# Binding a Letm1 RBD domain-containing protein with a helical minibinder

The target was a Letm1 RBD domain-containing protein from Hypocreomycetidae, possibly represented here by a single domain.

Target sequence: MVGAHVKGNLRMVFLDGDDRLLRRDGGLAALEPEEVRIACAERGVDVLGKGDGELRQRLGDWLRLTADEDPADRRRRMTVLLTTRVDNWPTTSNFALPEWHL

Starting minibinder, 93 residues: HHPYRFVRIIFLSFLEYAFDNGYISEEDAFEAVNKVNEAEGLEDRLDVAIELLEEAEKTQEKRNKKTGEANIEFKIAKKIFRELLKIAAELRR

Co-folded model of the target and the binder:
């Protein structure tokens, strides 16, 4: 219970730091195809059989959909995306956010 | 540029391992990630990660002296992580 919750949150906080760098101008563009593939896999995207162009689009969608000034809201957004298949991700950033529970 | 991305996965995996085995606390694990996230740029994140692993090793060795237990698994895991960091740095060239 506590251990799995801690590790899930630790992962989201770590990704949030990477995402800050990727959102800067040229951040995503500086990644090579293999790095994009890894970044997508870390964010719950099924990368098998997918080309670089599609994966860059999915990573870009992740960065746009998880953006928020409030760190807590960024984590709520990540939670939604991590629990939703990539094909069902919201199309706009105004989707409903869950409340956090323990 | 590119090797630094692989190192971050190994760093997080090592923190999770250390937390699971009681080598670091929940507070220490989040502090480590927060300090890495404060760094500007990928090279600085690697340097912070290395420093945090060194501090974790020192803390665990201090506990082992008090309890008389050896923490050989943590030393082995840290040595493996340092070797992976060296490989990543070499690939940067």
């Amino acid at each position: 219970m506590v251990g799995a919750h801690v590790k899930g949150n630790l992962r989201m906080v770590f990704l949030d730091g990477d995402d800050r760098l990727l959102r800067r101008d040229g951040g995503l563009a500086a990644l090579e195809p293999e790095e994009v593939r890894i970044a997508c896999a870390e964010r719950g995207v099924d990368v098998l059989g997918k080309g670089d162009g599609e994966l860059r689009q999915r990573l870009g969608d992740w960065l746009r959909l998880t953006a928020d000034e409030d760190p807590a809201d960024r984590r709520r957004r990540m939670t939604v995306l991590l629990t939703t298949r990539v094909d069902n991700w919201p199309t706009t950033s105004n989707f409903a956010l869950p409340e956090w529970h323990l | 540029h590119h090797p630094y991305r692989f190192v971050r996965i190994i760093f997080l995996s090592f923190l999770e391992y250390a937390f699971d085995n009681g080598y670091i606390s929940e507070e220490d694990a989040f502090e480590a990630v927060n300090k890495v996230n404060e760094a500007e740029g990928l090279e600085d994140r690697l340097d912070v990660a290395i420093e945090l692993l060194e501090e974790a090793e020192k803390t665990q060795e201090k506990r082992n002296k008090k309890t008389g237990e050896a923490n050989i698994e943590f030393k082995i895991a840290k040595k493996i992580f340092r070797e992976l960091l060296k490989i990543a740095a070499e690939l940067r060239r």

The site was largely helical. Target V6, L10, V13 and F14 formed a hydrophobic strip, with K7 near one end and D18, R20 and L21 beyond the other. A neighbouring target helix presented I38 among the acidic E34, E35 and E42. The binder covered this surface mainly with helices 1 and 2.

All structures and effects on binding were computed with a model, and none was measured. Each variant was made from, and compared with, the best design so far, called the reference.

## The polar rim

The first substitution, A39V, enlarged a binder loop residue whose backbone hydrogen-bonded to target R20. Predicted binding was about the same, and the starting design remained the reference. The valine made no persistent target contact, which suggested that the hydrogen bond had contributed little.

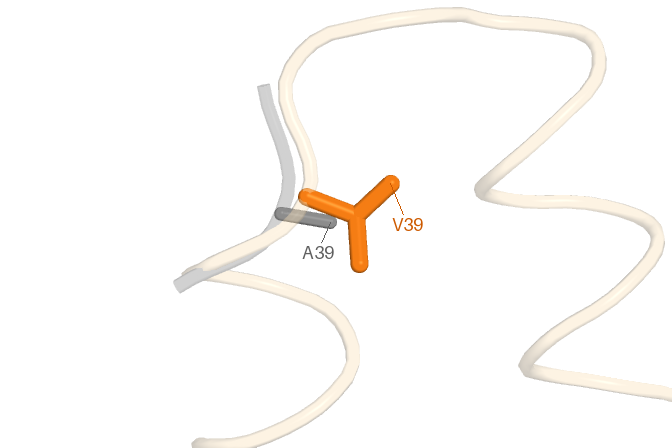
A39V is shown with no target residue near enough to draw; close-ups colour the old side chain gray, the new one orange and any target residues blue. In every panel, a dashed line is a polar contact in that particular model; the description keeps to bonds found in a majority of the models.

In helix 1, R5K replaced an arginine that lay against target L31 and E35. This was predicted to leave binding essentially unchanged and was not kept. The lysine formed a salt bridge with target E34 and touched I38, while binder R45 gained contact with target G17. Either positive side chain apparently suited this acidic neighbourhood.

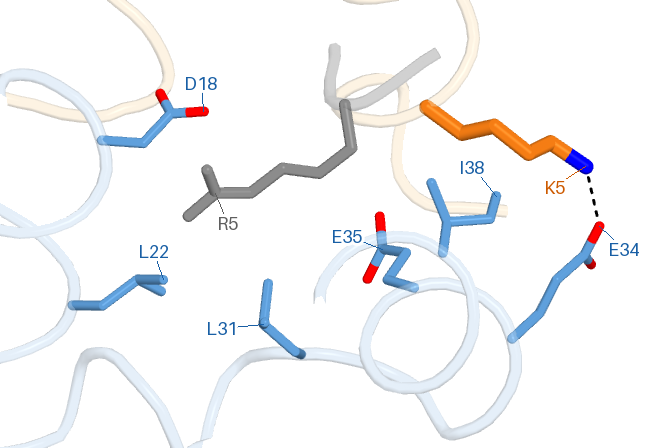
R5K is shown with target D18, L22, L31, E34, E35 and I38.

E38K reversed the charge of a helix 2 residue that had no lasting contact with the target. Modelled binding hardly moved, so the reference stood. The lysine only grazed target R20, and binder R5 picked up a contact with target E34. Position 38 was probably too peripheral for its charge to matter.

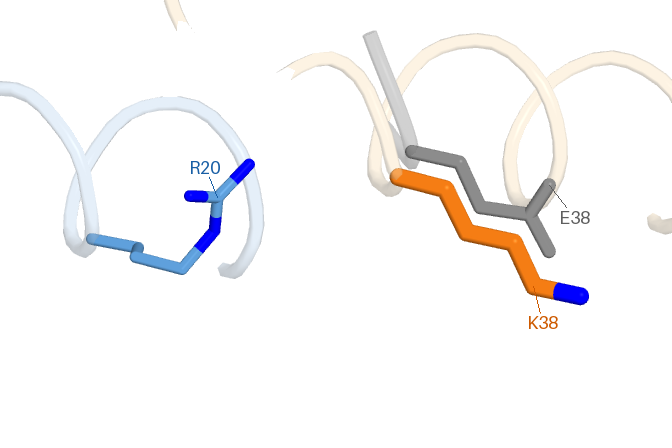
E38K is shown beside target R20.

## The hydrophobic strip and its surroundings

H2N/L12R/E16F/A39G altered helix 1 and two loops. Binder H2 had hydrogen-bonded to target E32 and touched E35, while binder L12 lay against target L10, R11 and F14. Binder E16 contacted target K7, and A39 made its backbone bond to target R20. The combination was predicted to weaken binding and was discarded. The variant could not be placed reliably on the target. Putting a charged arginine against the hydrophobic strip was one plausible cause, but no substitution was isolated.

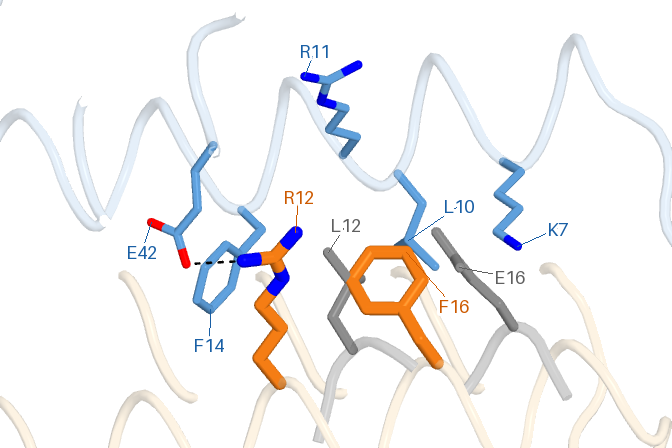
L12R and E16F are shown with target K7, L10, R11, F14 and E42.

E16L changed only the helix 1 glutamate that rested against target K7. It was predicted to strengthen binding, and this variant became the reference. The leucine kept the K7 contact and also reached target L10. Binder L12 and V33 lost their own contacts with L10, and A39 lost its bond to target R20. Leucine probably suited the nonpolar surface formed by L10 and the hydrocarbon stem of K7. A nearby lysine does not always call for an acidic partner.

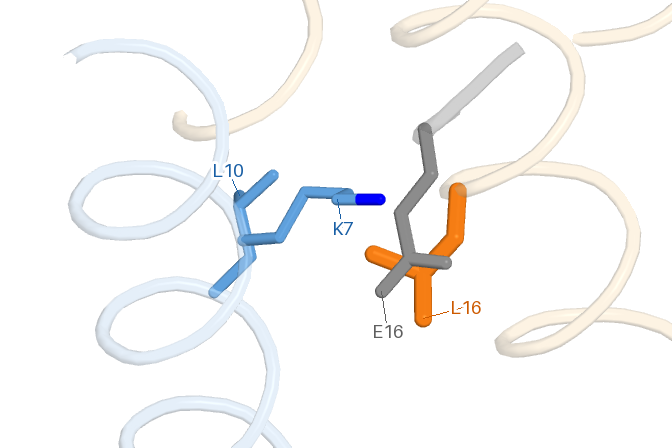
E16L is shown with target K7 and L10.

L15V/F19W/V33I/N37M involved both main interface helices. In helix 1, L15 brushed target L10, and F19 lay on target V6 and K7. In helix 2, V33 contacted target V13 and F14, while N37 hydrogen-bonded to the backbone of target V13 and touched G17. Predicted binding weakened sharply, and none of these substitutions was retained. No dependable model of the complex emerged. Crowding by larger side chains or loss of the asparagine's hydrogen bond could have contributed, but their effects could not be separated.

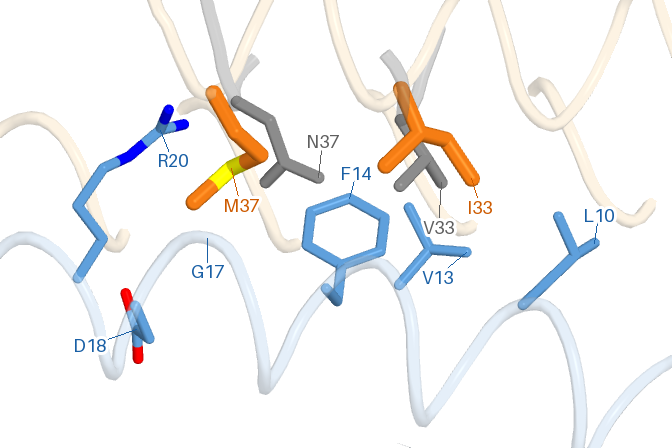
N37M and V33I are shown with target L10, V13, F14, G17, D18 and R20.

L16R replaced the recently introduced leucine, which contacted target K7 and L10. This substitution was predicted to weaken binding greatly, so leucine stayed. The bound arrangement was too uncertain to assign contacts. Arginine would probably have brought positive charge close to target K7 and a polar group against L10, an explanation consistent with the preference for leucine over glutamate.

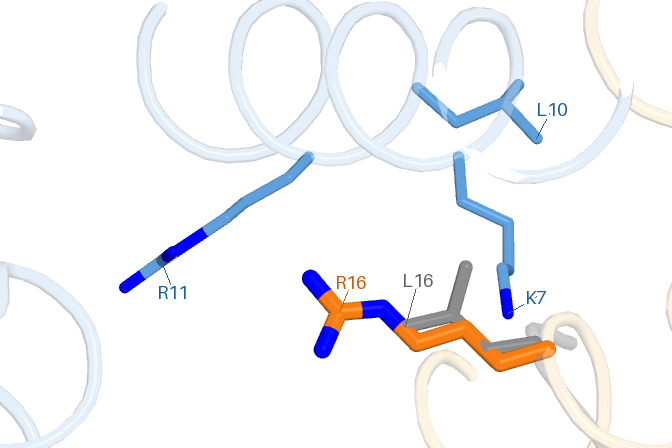
L16R is shown with target K7, L10 and R11.

## Around target D18 and L21

R45A shortened an arginine in helix 3. It had formed a salt bridge with target D18 in the starting design, but in the reference it only skimmed target L21. The substitution was predicted to strengthen binding greatly and joined E16L in the new reference.

The alanine itself made no stable target contact, but contacts shifted elsewhere. Binder R5 gained a salt bridge with target D18 and traded contact with target E35 for L31. Binder R8 gained a hydrogen bond to the backbone of target F14 and lost its salt bridge with target E42, while H2 stopped packing against target E32. Removing R45 may have eased crowding among positive side chains and made D18 available to R5.

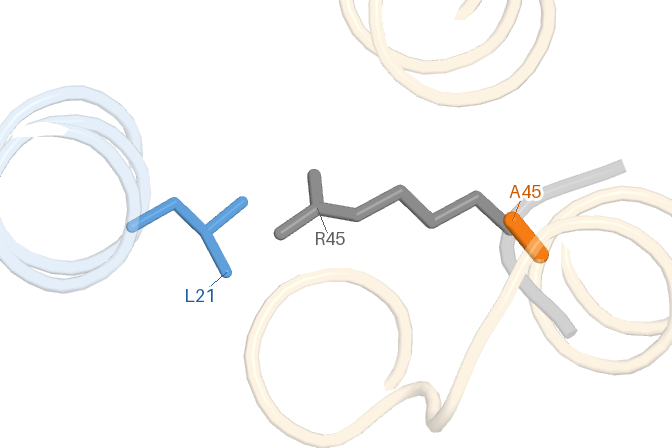
R45A is shown beside target L21.

R5T then replaced the arginine that paired with target D18, touched L31 and sat near the like-charged target R43. Binding was predicted to weaken, and arginine was retained. Threonine scarcely reached target E35, and binder I9 lost contact with target I38. The short, neutral side chain probably could not make up for the salt bridge. This fitted the earlier tolerance of lysine, which was also long and positive, although it was tried before the D18 pairing appeared.

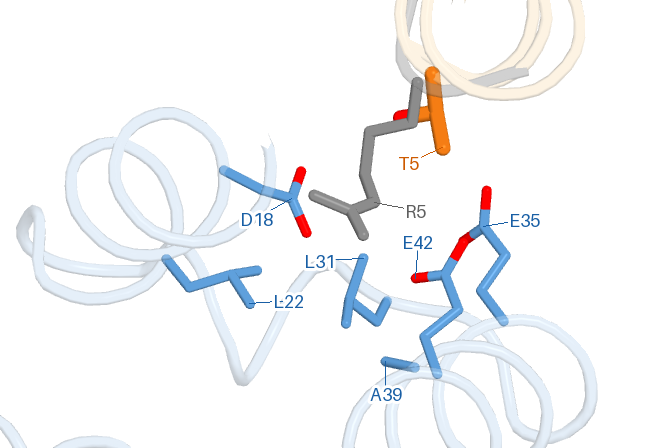
R5T is shown with target D18, L22, L31, E35, A39 and E42.

## Along binder helices 1 and 2

F19A removed a helix 1 aromatic ring that lay across target G3, V6 and K7. The prediction showed no appreciable change in binding, and the reference kept phenylalanine. Alanine touched target V2, and their backbones formed a hydrogen bond, while binder H2 lost a bond to the backbone of target A30. Either the new contacts compensated or the ring had contributed little.

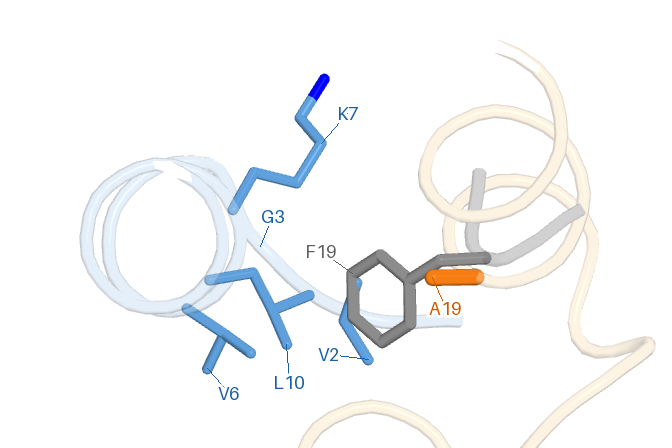
F19A is shown with target V2, G3, V6, K7 and L10.

On helix 2, F30Y added a hydroxyl to the ring covering target V6, N9, L10 and V13. It was predicted neither to strengthen nor to weaken binding noticeably, and the variant was set aside. Tyrosine hydrogen-bonded to target N9 and kept the other contacts except V6. The polar gain may have balanced the lost packing.

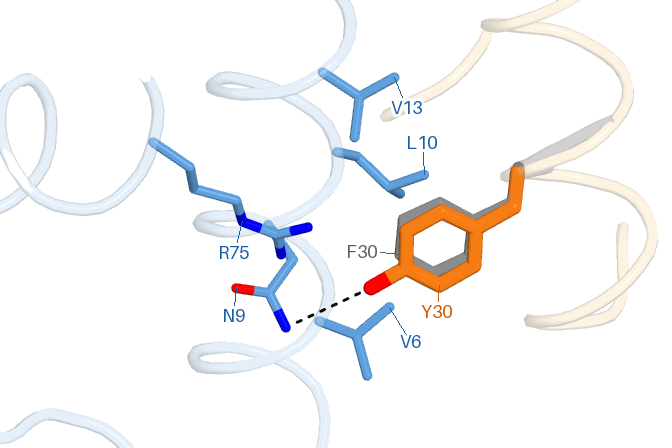
F30Y is shown with target V6, N9, L10, V13 and R75.

I9S/L12I/F30Y/R93Q combined that substitution with others. Binder I9 had contacted target I38, L12 had contacted target F14, and F30 still covered target V6, N9, L10 and V13. The binder's terminal R93 had no regular partner on the target. Together, the substitutions were predicted to strengthen binding, and all were carried forward.

Binder S9 hydrogen-bonded to target E42, I12 stayed against target F14, and Y30 touched target N9 and L10, while Q93 remained unengaged. Binder F19 gained contact with target L10, and R5 lost contact with target L31. Giving E42 a hydroxyl partner was a plausible benefit, but the gain could be assigned only to the set, and F30Y alone had been neutral.

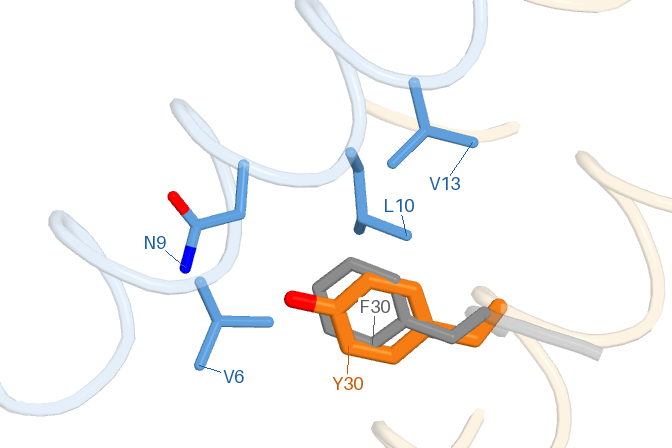
F30Y, from the combined variant, is shown with target V6, N9, L10 and V13.

A29S added a hydroxyl to a small helix 2 residue that touched target L10. Computed binding stayed level, and the reference was unchanged. Serine preserved the contact, suggesting that either small side chain could fit there.

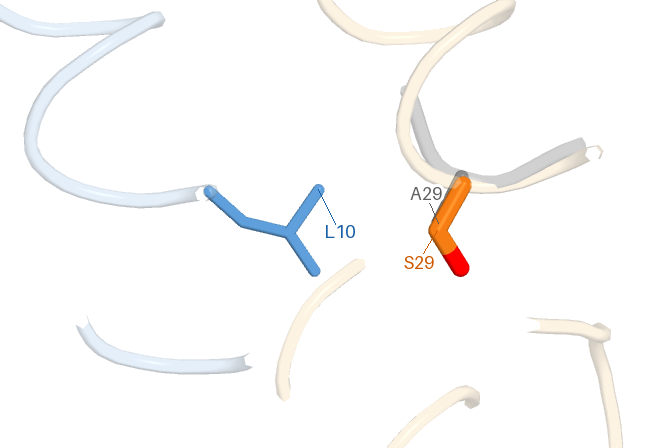
A29S is shown beside target L10.

## The edges and centre of the interface

At the binder's N terminus, H1S replaced a histidine with no consistent target contact. It made little difference to predicted binding and was not adopted. Serine made only glancing contact with target E35, so this terminal position probably mattered little.

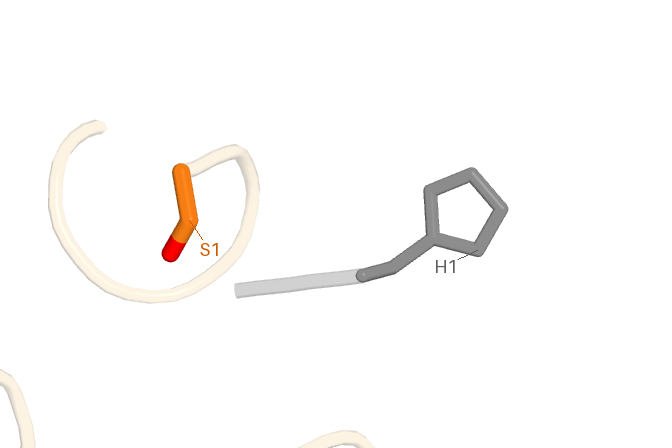
H1S is shown with the old binder laid onto the new pose and no target residue near enough to draw.

E26V exchanged a helix 2 glutamate lying against target V6 for a nonpolar residue. Binding was predicted to remain much as before, so glutamate stayed. Valine also touched V6 but, unlike leucine at position 16, found no additional partner, which may explain the lack of benefit.

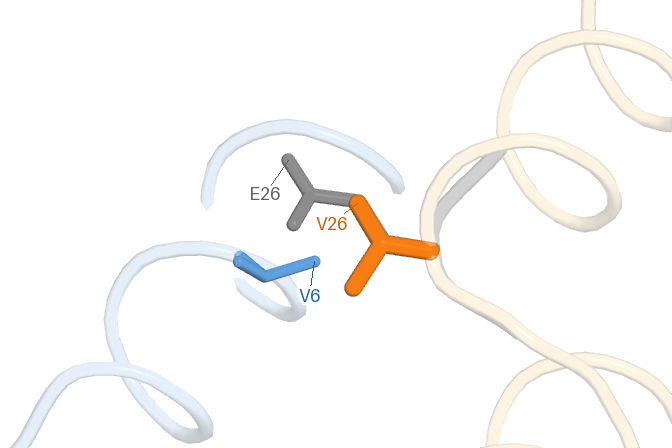
E26V is shown beside target V6.

R5F/L16I/Y30S/N37S spanned the binding face. Binder R5 had paired with target D18 and touched L22, near target R43. Binder L16 lay against target K7 and L10, Y30 contacted target N9 and L10, and N37 bonded to the backbone of target V13 while touching G17. A large weakening of binding was predicted, and the variant was rejected. Its position on the target was too uncertain to reveal new contacts. Losing a charge and an aromatic ring while reshaping other contacts probably disturbed several parts of the interface, but no single substitution could be blamed.

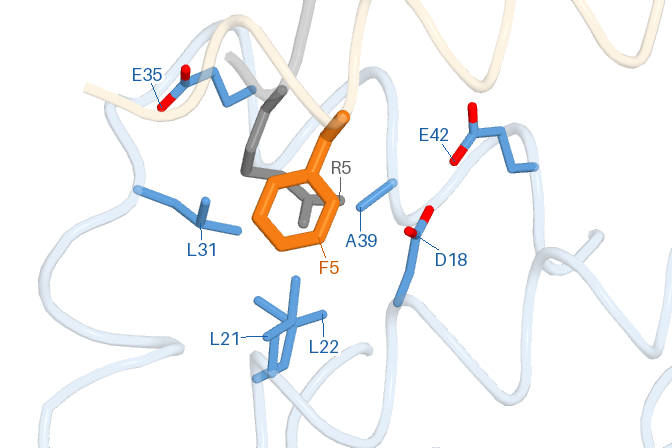
R5F is shown with target D18, L21, L22, L31, E35, A39 and E42.

## The whole interface

The best design overall carried I9S/L12I/E16L/F30Y/R45A/R93Q. It was predicted to bind far more strongly than the starting design, and its interface was modelled with confidence.

Final sequence: HHPYRFVRSIFISFLLYAFDNGYISEEDAYEAVNKVNEAEGLEDALDVAIELLEEAEKTQEKRNKKTGEANIEFKIAKKIFRELLKIAAELRQ

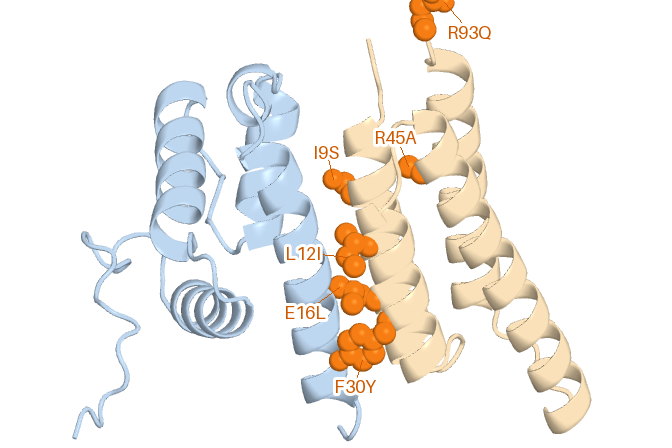
The final complex is shown with the target pale blue, the binder pale orange and the side chains that differ from the start as orange spheres.

The predictions favoured nonpolar coverage of the target's hydrophobic strip. The clearest case was leucine at binder position 16, against target K7 and L10. Binder I12 and V33 covered target F14, and Y30 lay over target N9 and L10. Position 30 accepted either phenylalanine or tyrosine, while positions 19, 26 and 29 tolerated the single substitutions tried.

Around the strip, the predictions favoured a long, positive side chain at binder position 5, with R5 and R8 both paired to target D18, and alanine in place of a further arginine at position 45. Binder S9 bonded to target E42, D20 to target K7, and N37 to the backbone of target V13, although these contributions were never tested individually. The substitutions most clearly disfavoured were arginine at position 16 and threonine at position 5. Combinations that put a charge at position 12, or replaced N37 along with several packing residues, were also predicted to weaken binding.